Student: The target is the HicB-like antitoxin of toxin-antitoxin system domain-containing protein.

Target sequence: MSYQISIIIEKDEDGYYAYCPQLEGCQSQGDTVEEVKRNIQEAIELYLSTLSEEEKETLLNQEILTMSIEVNVA

Starting minibinder: SEAADKPRRIRKAMRKGVRRRKSLNPDDPGAHRLLDTMEDAIDNATLGNADRLKAEVLAEAAEARREGTSPLLVTALVISFKVILRNLLEAIAQ

A model of the two together, with the target as the first chain:
């Protein structure tokens, strides 16, 4: 079964850090975007495999949206 | 070299993740001890002690559950730890 899960990737001087807002505790790191995506995907897939269908439904009922807004600072 | 620095980067990322998870769970001492145990394991892991360190993390995870930490949180933390540990050991073996 296929699911859409949101991840956030942060880059700093040491590489990429990823976490999943829908799954507290799921996180990973990598030296490239491709590596960190693969690592967090594996962690998410393993975690979802431990959940009942009802638990997965509850999790997936949350939608994560991102957007950019303009702000002005004096 | 960048390859030689990968264990350091993995350990630093683990410390960052631990701080973030503690701040999200400020009133959960079981989660804090589990996170501390995971951080210590990643800081000290070698090819020779990894199985023992993993067992220590699993024991602390069981303790956190008994102390009331959400089973879903504990499971997510343990799974993420196992992936991080494997990646660390692979980086060390290079």
């Amino acid at each position: 079964m296929s699911y859409q899960i949101s991840i956030i990737i942060e880059k700093d001087e040491d590489g990429y850090y990823a976490y999943c807002p829908q799954l507290e505790g799921c996180q990973s790191q990598g030296d490239t975007v491709e590596e960190v995506k693969r690592n967090i995907q594996e962690a998410i897939e393993l975690y979802l495999s431990t959940l009942s269908e009802e638990e997965k439904e509850t999790l997936l009922n949350q939608e994560i949206l991102t957007m950019s807004i303009e702000v002005n600072v004096a | 070299s960048e390859a030689a620095d990968k264990p350091r980067r993995i350990r630093k990322a683990m410390r960052k993740g631990v701080r973030r998870r503690k701040s999200l769970n400020p009133d959960d001492p079981g989660a804090h001890r589990l996170l501390d145990t995971m951080e210590d394991a990643i800081d000290n892991a070698t090819l020779g002690n990894a199985d023992r360190l993993k067992a220590e993390v699993l024991a602390e995870a069981a303790e956190a559950r008994r102390e009331g930490t959400s089973p879903l949180l504990v499971t997510a933390l343990v799974i993420s730890f196992k992936v991080i540990l494997r990646n660390l050991l692979e980086a060390i073996a290079q």

Tutor: All structures and binding effects here are computational predictions, with no experimental measurements behind them.

Student: The first trial changes the binder's N to Q at position 87. What happens?

Tutor: N87, in the binder's fourth helix, hydrogen bonds to the target's N39. The substitution is computed to be neutral, so the baseline, the best design so far, stays. Q87 rests against N39 and bonds to the target backbone at Q29, perhaps an even trade.

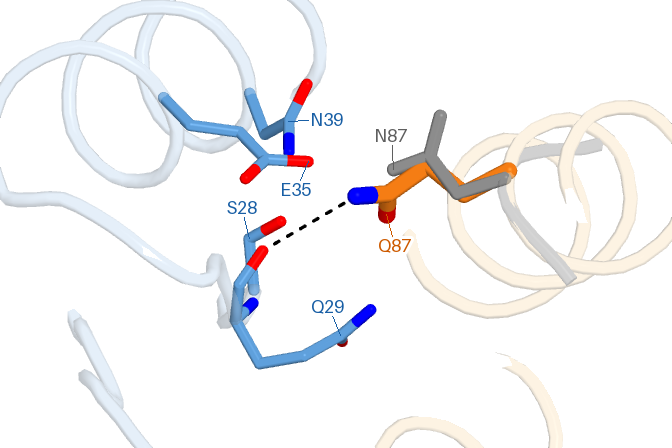
N to Q at position 87 near S28, Q29, E35 and N39, with the old side chain gray, the new one orange and target residues blue. In every panel, a dashed line is a polar contact in that particular model; the text counts only contacts that most of the models share.

Student: What about R to E at position 9?

Tutor: R9, in the first helix, lies against the target's D14 and forms a salt bridge with its D31. The variant is far less likely to bind, by the model, and is dropped. It has no reliable predicted placement, but an acid between two aspartates would plausibly turn attraction into repulsion.

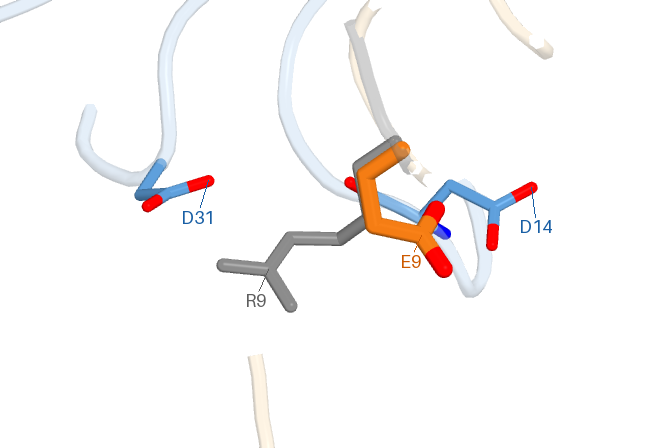
R to E at position 9, overlaid on the baseline's pose, with target D14 and D31.

Student: And N to S at position 87?

Tutor: This replaces the asparagine bonded to the target's N39. The design ranks about level, and N87 stays. The shorter serine only grazes the target's Q29 and N39, suggesting that this baseline depends little on the hydrogen bond.

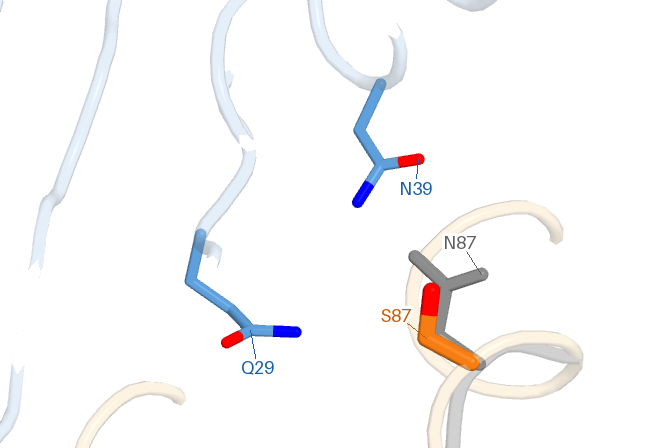
N to S at position 87, with target Q29 and N39.

Student: How does R to E at position 86 fare?

Tutor: R86, in the fourth helix, forms a salt bridge with the target's E42. Reversing its charge is expected neither to help nor to hurt, so the baseline stands. E86 puts like charges close together, yet this pairing seems to matter much less than those at binder position 9.

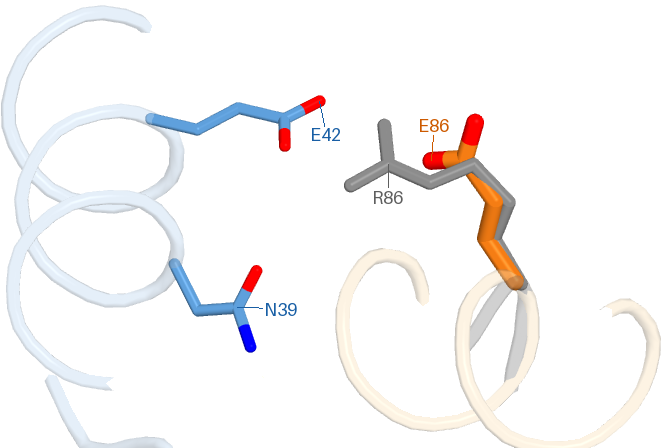
R to E at position 86, with target N39 and E42.

Student: Next is T to S at position 75.

Tutor: T75, earlier in that helix, touches the target's Y47 and T50. The variant is a comparable predicted binder and is not adopted. Serine keeps Y47 but loses T50, so threonine's extra methyl group appears to contribute little.

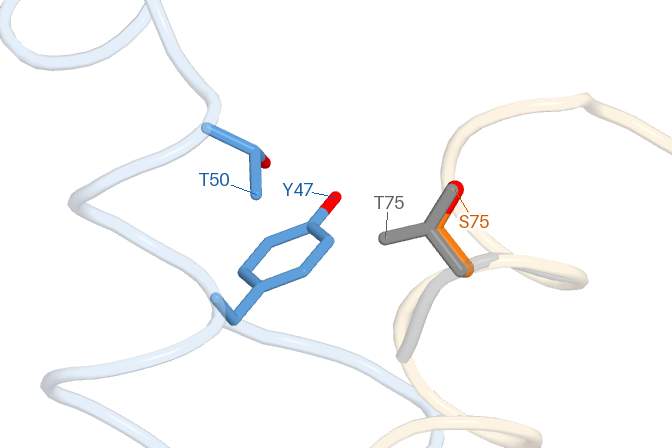
T to S at position 75, with target Y47 and T50.

Student: What does L to A at position 73 do?

Tutor: L73, also in the fourth helix, leans on E24 in a target loop. The ranking hardly moves, and leucine stays. Alanine still touches E24, and a large hydrophobic group probably gains little beside that charged residue.

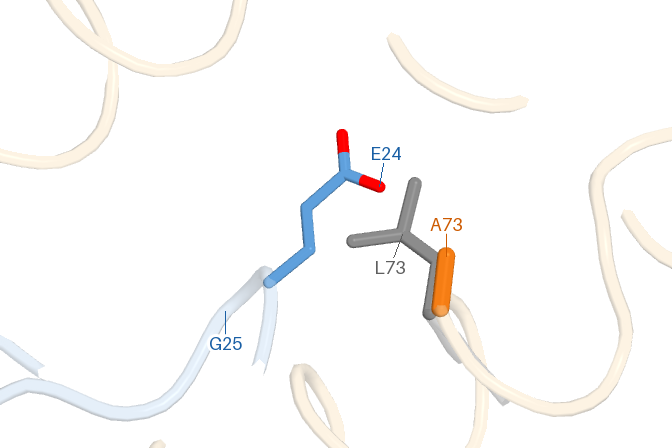
L to A at position 73, with target E24 and G25.

Student: And L to E at position 73?

Tutor: The same leucine beside the target's E24 is replaced. This too is computed to be neutral, leaving the baseline unchanged. E73 touches E24 despite their like charges, while the binder's A76 gains contact with C26 and its R9 comes off D14. Position 73 looks permissive.

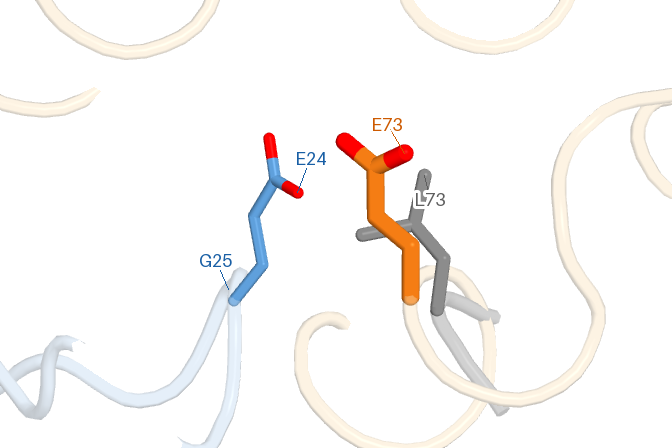
L to E at position 73, with target E24 and G25.

Student: What about R to L at position 20?

Tutor: R20, in the first helix, pairs with the target's E10 and lies across its Y17 and Y19. The variant is about as likely to bind, by the model, and is set aside. Leucine keeps only Y19, but the binder's K16 now touches Y17, which may compensate.

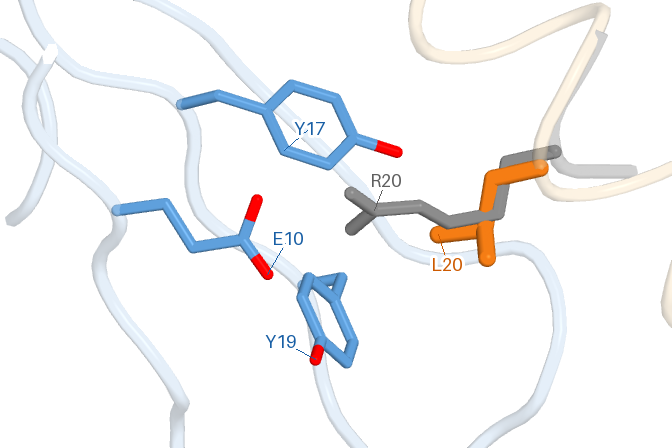
R to L at position 20, with target E10, Y17 and Y19.

Student: How about N to H at position 25?

Tutor: N25, in a binder loop, hydrogen bonds to the target's E24. The variant ranks far higher and becomes the baseline. Histidine keeps the bond and also settles against E24. The binder's R21 gains a salt bridge to E24 and its S80 fits against Q27, although R20 leaves Y17. A ring that offers both a hydrogen bond and a flat surface may seat this region better.

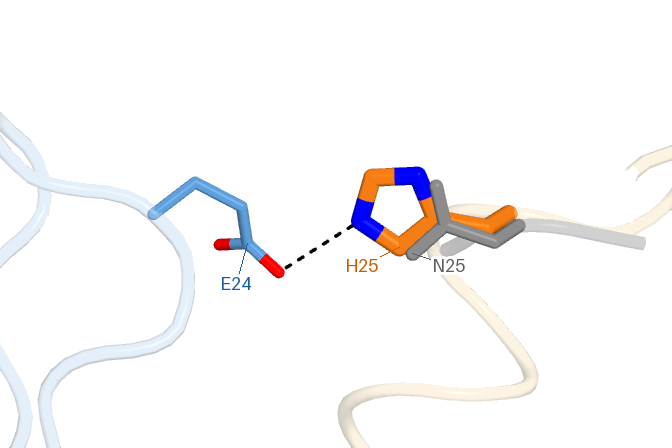
N to H at position 25, with target E24.

Student: With H25 in place, what does N to Q at position 87 do?

Tutor: N87 still bonds to the target's N39. This time the substitution is computed to be strongly unfavorable, and it is rejected. Q87 makes the same contacts as before, with N39 and the Q29 backbone, while the binder's distant R8 loses its salt bridge to D14. These contacts do not clearly explain the drop, but a result on one baseline evidently need not transfer to another.

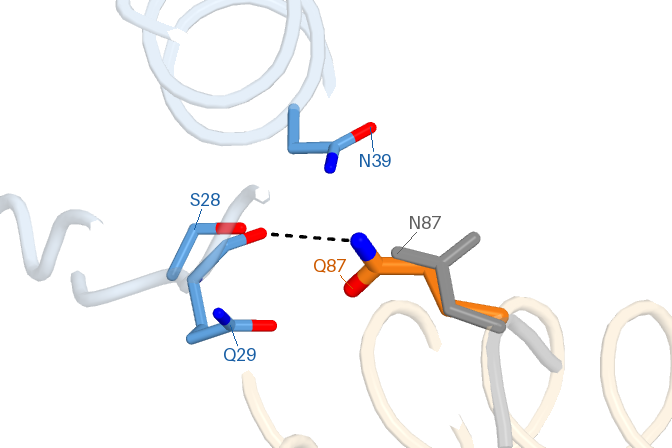
N to Q at position 87, with target S28, Q29 and N39.

Student: Next is L to Y at position 77.

Tutor: L77, in the fourth helix, covers the target's G25. Tyrosine is expected to hurt, so leucine stays. Y77 still touches G25, but the binder's R21 moves from E24 to G25, its S80 loses its close fit with Q27, and its L72 leaves L59. The larger ring may crowd this loop and disturb neighboring contacts.

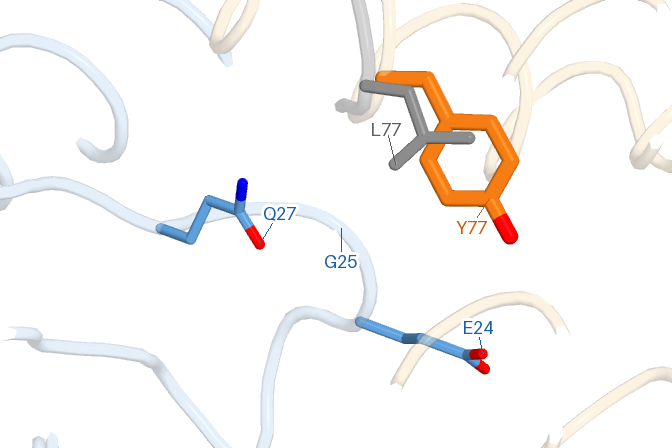
L to Y at position 77, with target E24, G25 and Q27.

Student: What happens with R to K at position 21?

Tutor: R21, in the first helix, has the salt bridge to the target's E24. The variant is a much poorer predicted binder and is discarded. Lysine instead touches G25 and hydrogen bonds to Q27, while the binder's L72, S80 and V83 lose packing with L59, Q27 and E42, respectively. The charge is preserved, but the redirected side chain may unsettle the fourth helix.

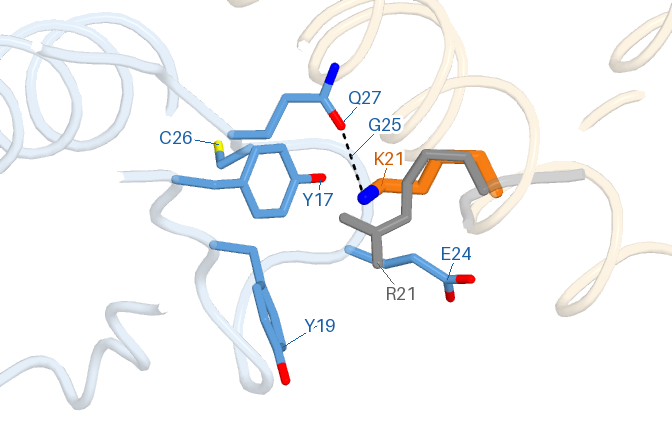
R to K at position 21, with target Y17, Y19, E24, G25, C26 and Q27.

Student: And R to K at position 86?

Tutor: R86 pairs with the target's E42. The design ranks about the same, so arginine remains. Lysine keeps the salt bridge at a position that already looked tolerant. The binder's R8 and R9 lose their D14 contacts without evident cost, so losing the R8 bridge is a weak explanation for the glutamine result at position 87.

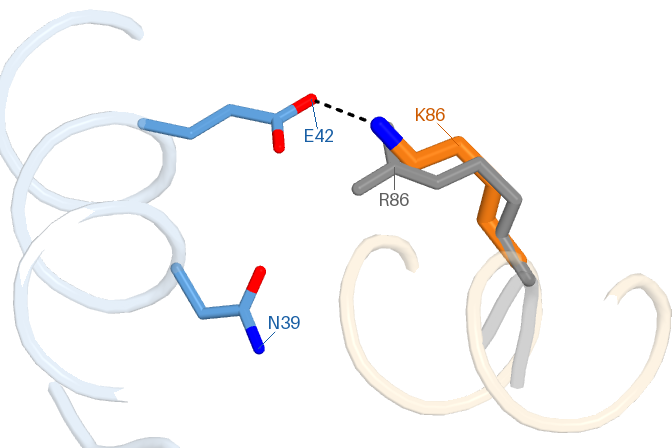
R to K at position 86, with target N39 and E42.

Student: What about R to N at position 21?

Tutor: This replaces the arginine paired with the target's E24. The variant is more likely to bind, by the model, and becomes the baseline, retaining H25. N21 hydrogen bonds to Q27, and the binder's R20 gives up E10 while lying against Y17 and Y19. Lysine also bonded to Q27, so the advantage may lie in a compact amide doing so without disturbing the fourth helix.

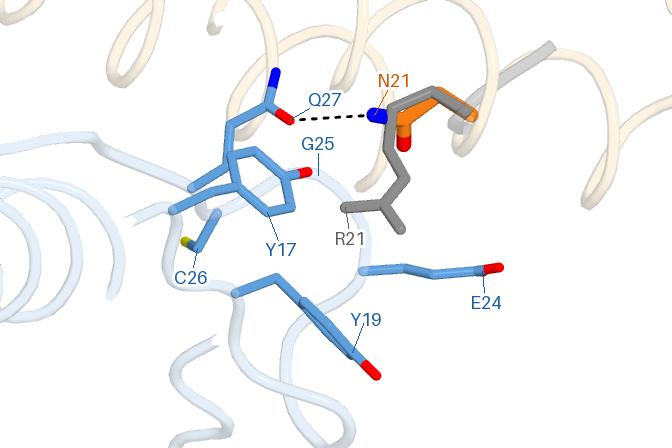
R to N at position 21, with target Y17, Y19, E24, G25, C26 and Q27.

Student: Then N to S at position 21?

Tutor: N21 holds that hydrogen bond to the target's Q27. Serine ranks far lower, so asparagine stays. S21 scarcely reaches Q27, and the binder's S80 and I10 lose packing with Q27 and Q29. Serine is probably too short, which suggests that this site needs the right reach as well as polarity.

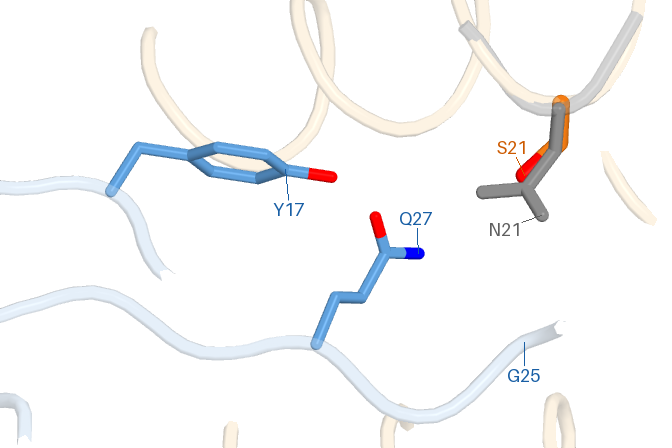
N to S at position 21, with target Y17, G25 and Q27.

Student: How does K to R at position 6 do?

Tutor: K6, early in the first helix, touches the target's D31 and forms salt bridges with D31 and E35. The substitution is computed to be neutral, and lysine is retained. Arginine preserves the bridges, so either positive group seems to serve.

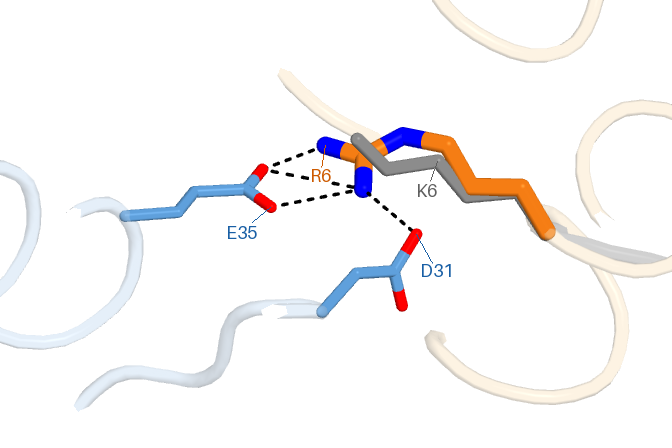
K to R at position 6, with target D31 and E35.

Student: And K to M at position 6?

Tutor: The same lysine bridging the target's D31 and E35 is replaced. Methionine is expected to hurt greatly and is rejected. It still touches D31 but cannot form salt bridges. Since it has a similar length to lysine, and arginine is tolerated, charge is probably what matters here.

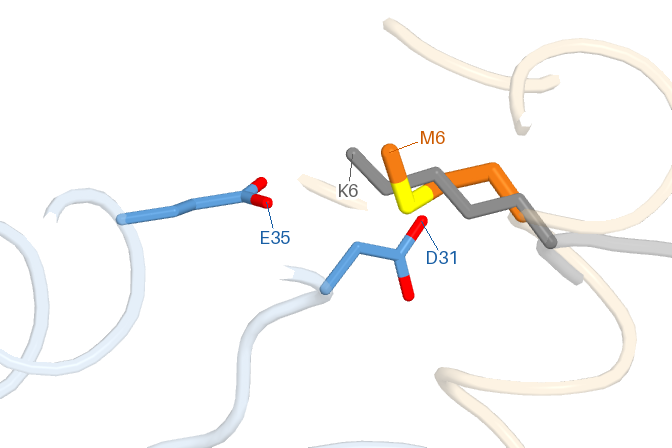
K to M at position 6, with target D31 and E35.

Student: What about I to M at position 79?

Tutor: I79, in the fourth helix, nestles against A43, L46 and Y47 on a target helix. The variant is a similar predicted binder, and the baseline holds. Methionine keeps L46 and Y47 but loses A43, while the binder's T75 picks up T50. An unbranched chain apparently fits about as well.

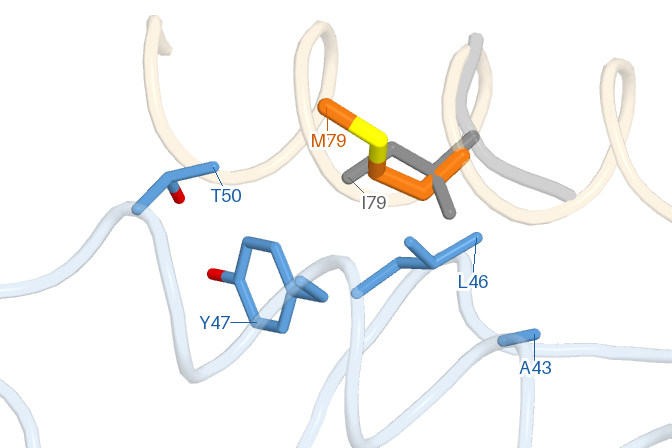
I to M at position 79, with target A43, L46, Y47 and T50.

Student: And I to K at position 79?

Tutor: Again the isoleucine against the target's A43, L46 and Y47 is replaced. The substitution is computed to be favorable and joins the baseline. Lysine lies along L46 and Y47, presumably using its hydrocarbon stem, and makes no salt bridge. The binder's T75 gains T50, as it did with methionine, and its V83 gains N39. That added contact or the target's overall negative charge might contribute, but the cause is uncertain.

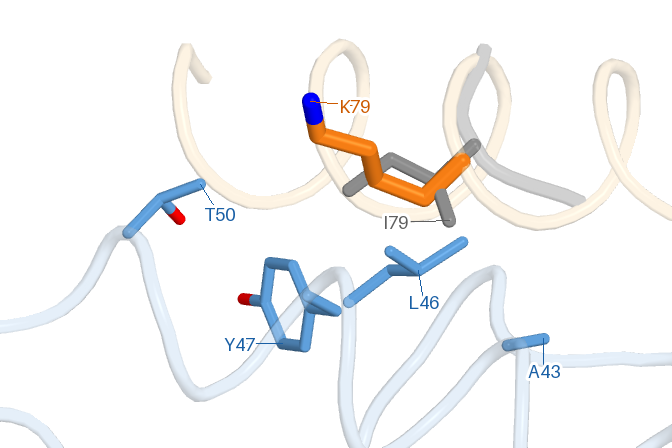
I to K at position 79, with target A43, L46, Y47 and T50.

Student: Which design is best overall?

Tutor: It combines N to H at position 25, R to N at position 21 and I to K at position 79. It ranks far above the start, with a confidently predicted interface.

Final sequence: SEAADKPRRIRKAMRKGVRRNKSLHPDDPGAHRLLDTMEDAIDNATLGNADRLKAEVLAEAAEARREGTSPLLVTALVKSFKVILRNLLEAIAQ

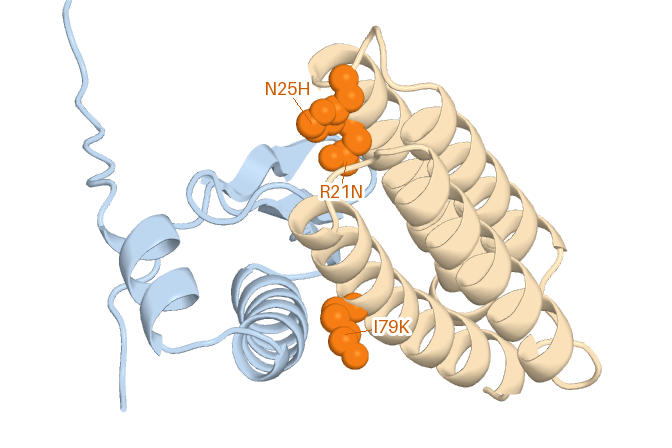
The whole final complex, with the target pale blue, the binder pale orange and side chains that differ from the start as orange spheres.

Student: So what does this target want from a binder?

Tutor: The predictions favor positive charge facing the target's D14, D31 and E35, supplied by lysine or arginine at binder position 6 and arginine at 9. Around the target's E24 to Q27, they favor well-fitted polar groups, with histidine at binder position 25 and asparagine at 21. The fit of the binder's S80 against Q27 may be important too, since it appears with H25 and vanishes in several poorer variants.

The binder's fourth helix supplies packing, with L77 over G25 and positions 72, 75, 76, 79 and 83 along the target helix containing Y47. Position 79 accepts a long chain that can lie against L46 and Y47, with lysine ranking highest. Positions 20, 73, 75 and 86 tolerate the substitutions tried.

The predictions argue against removing the charge at binder position 6, reversing it at 9, placing lysine or serine at 21, or enlarging 77 to tyrosine. With H25 present, they also favor asparagine over glutamine at 87.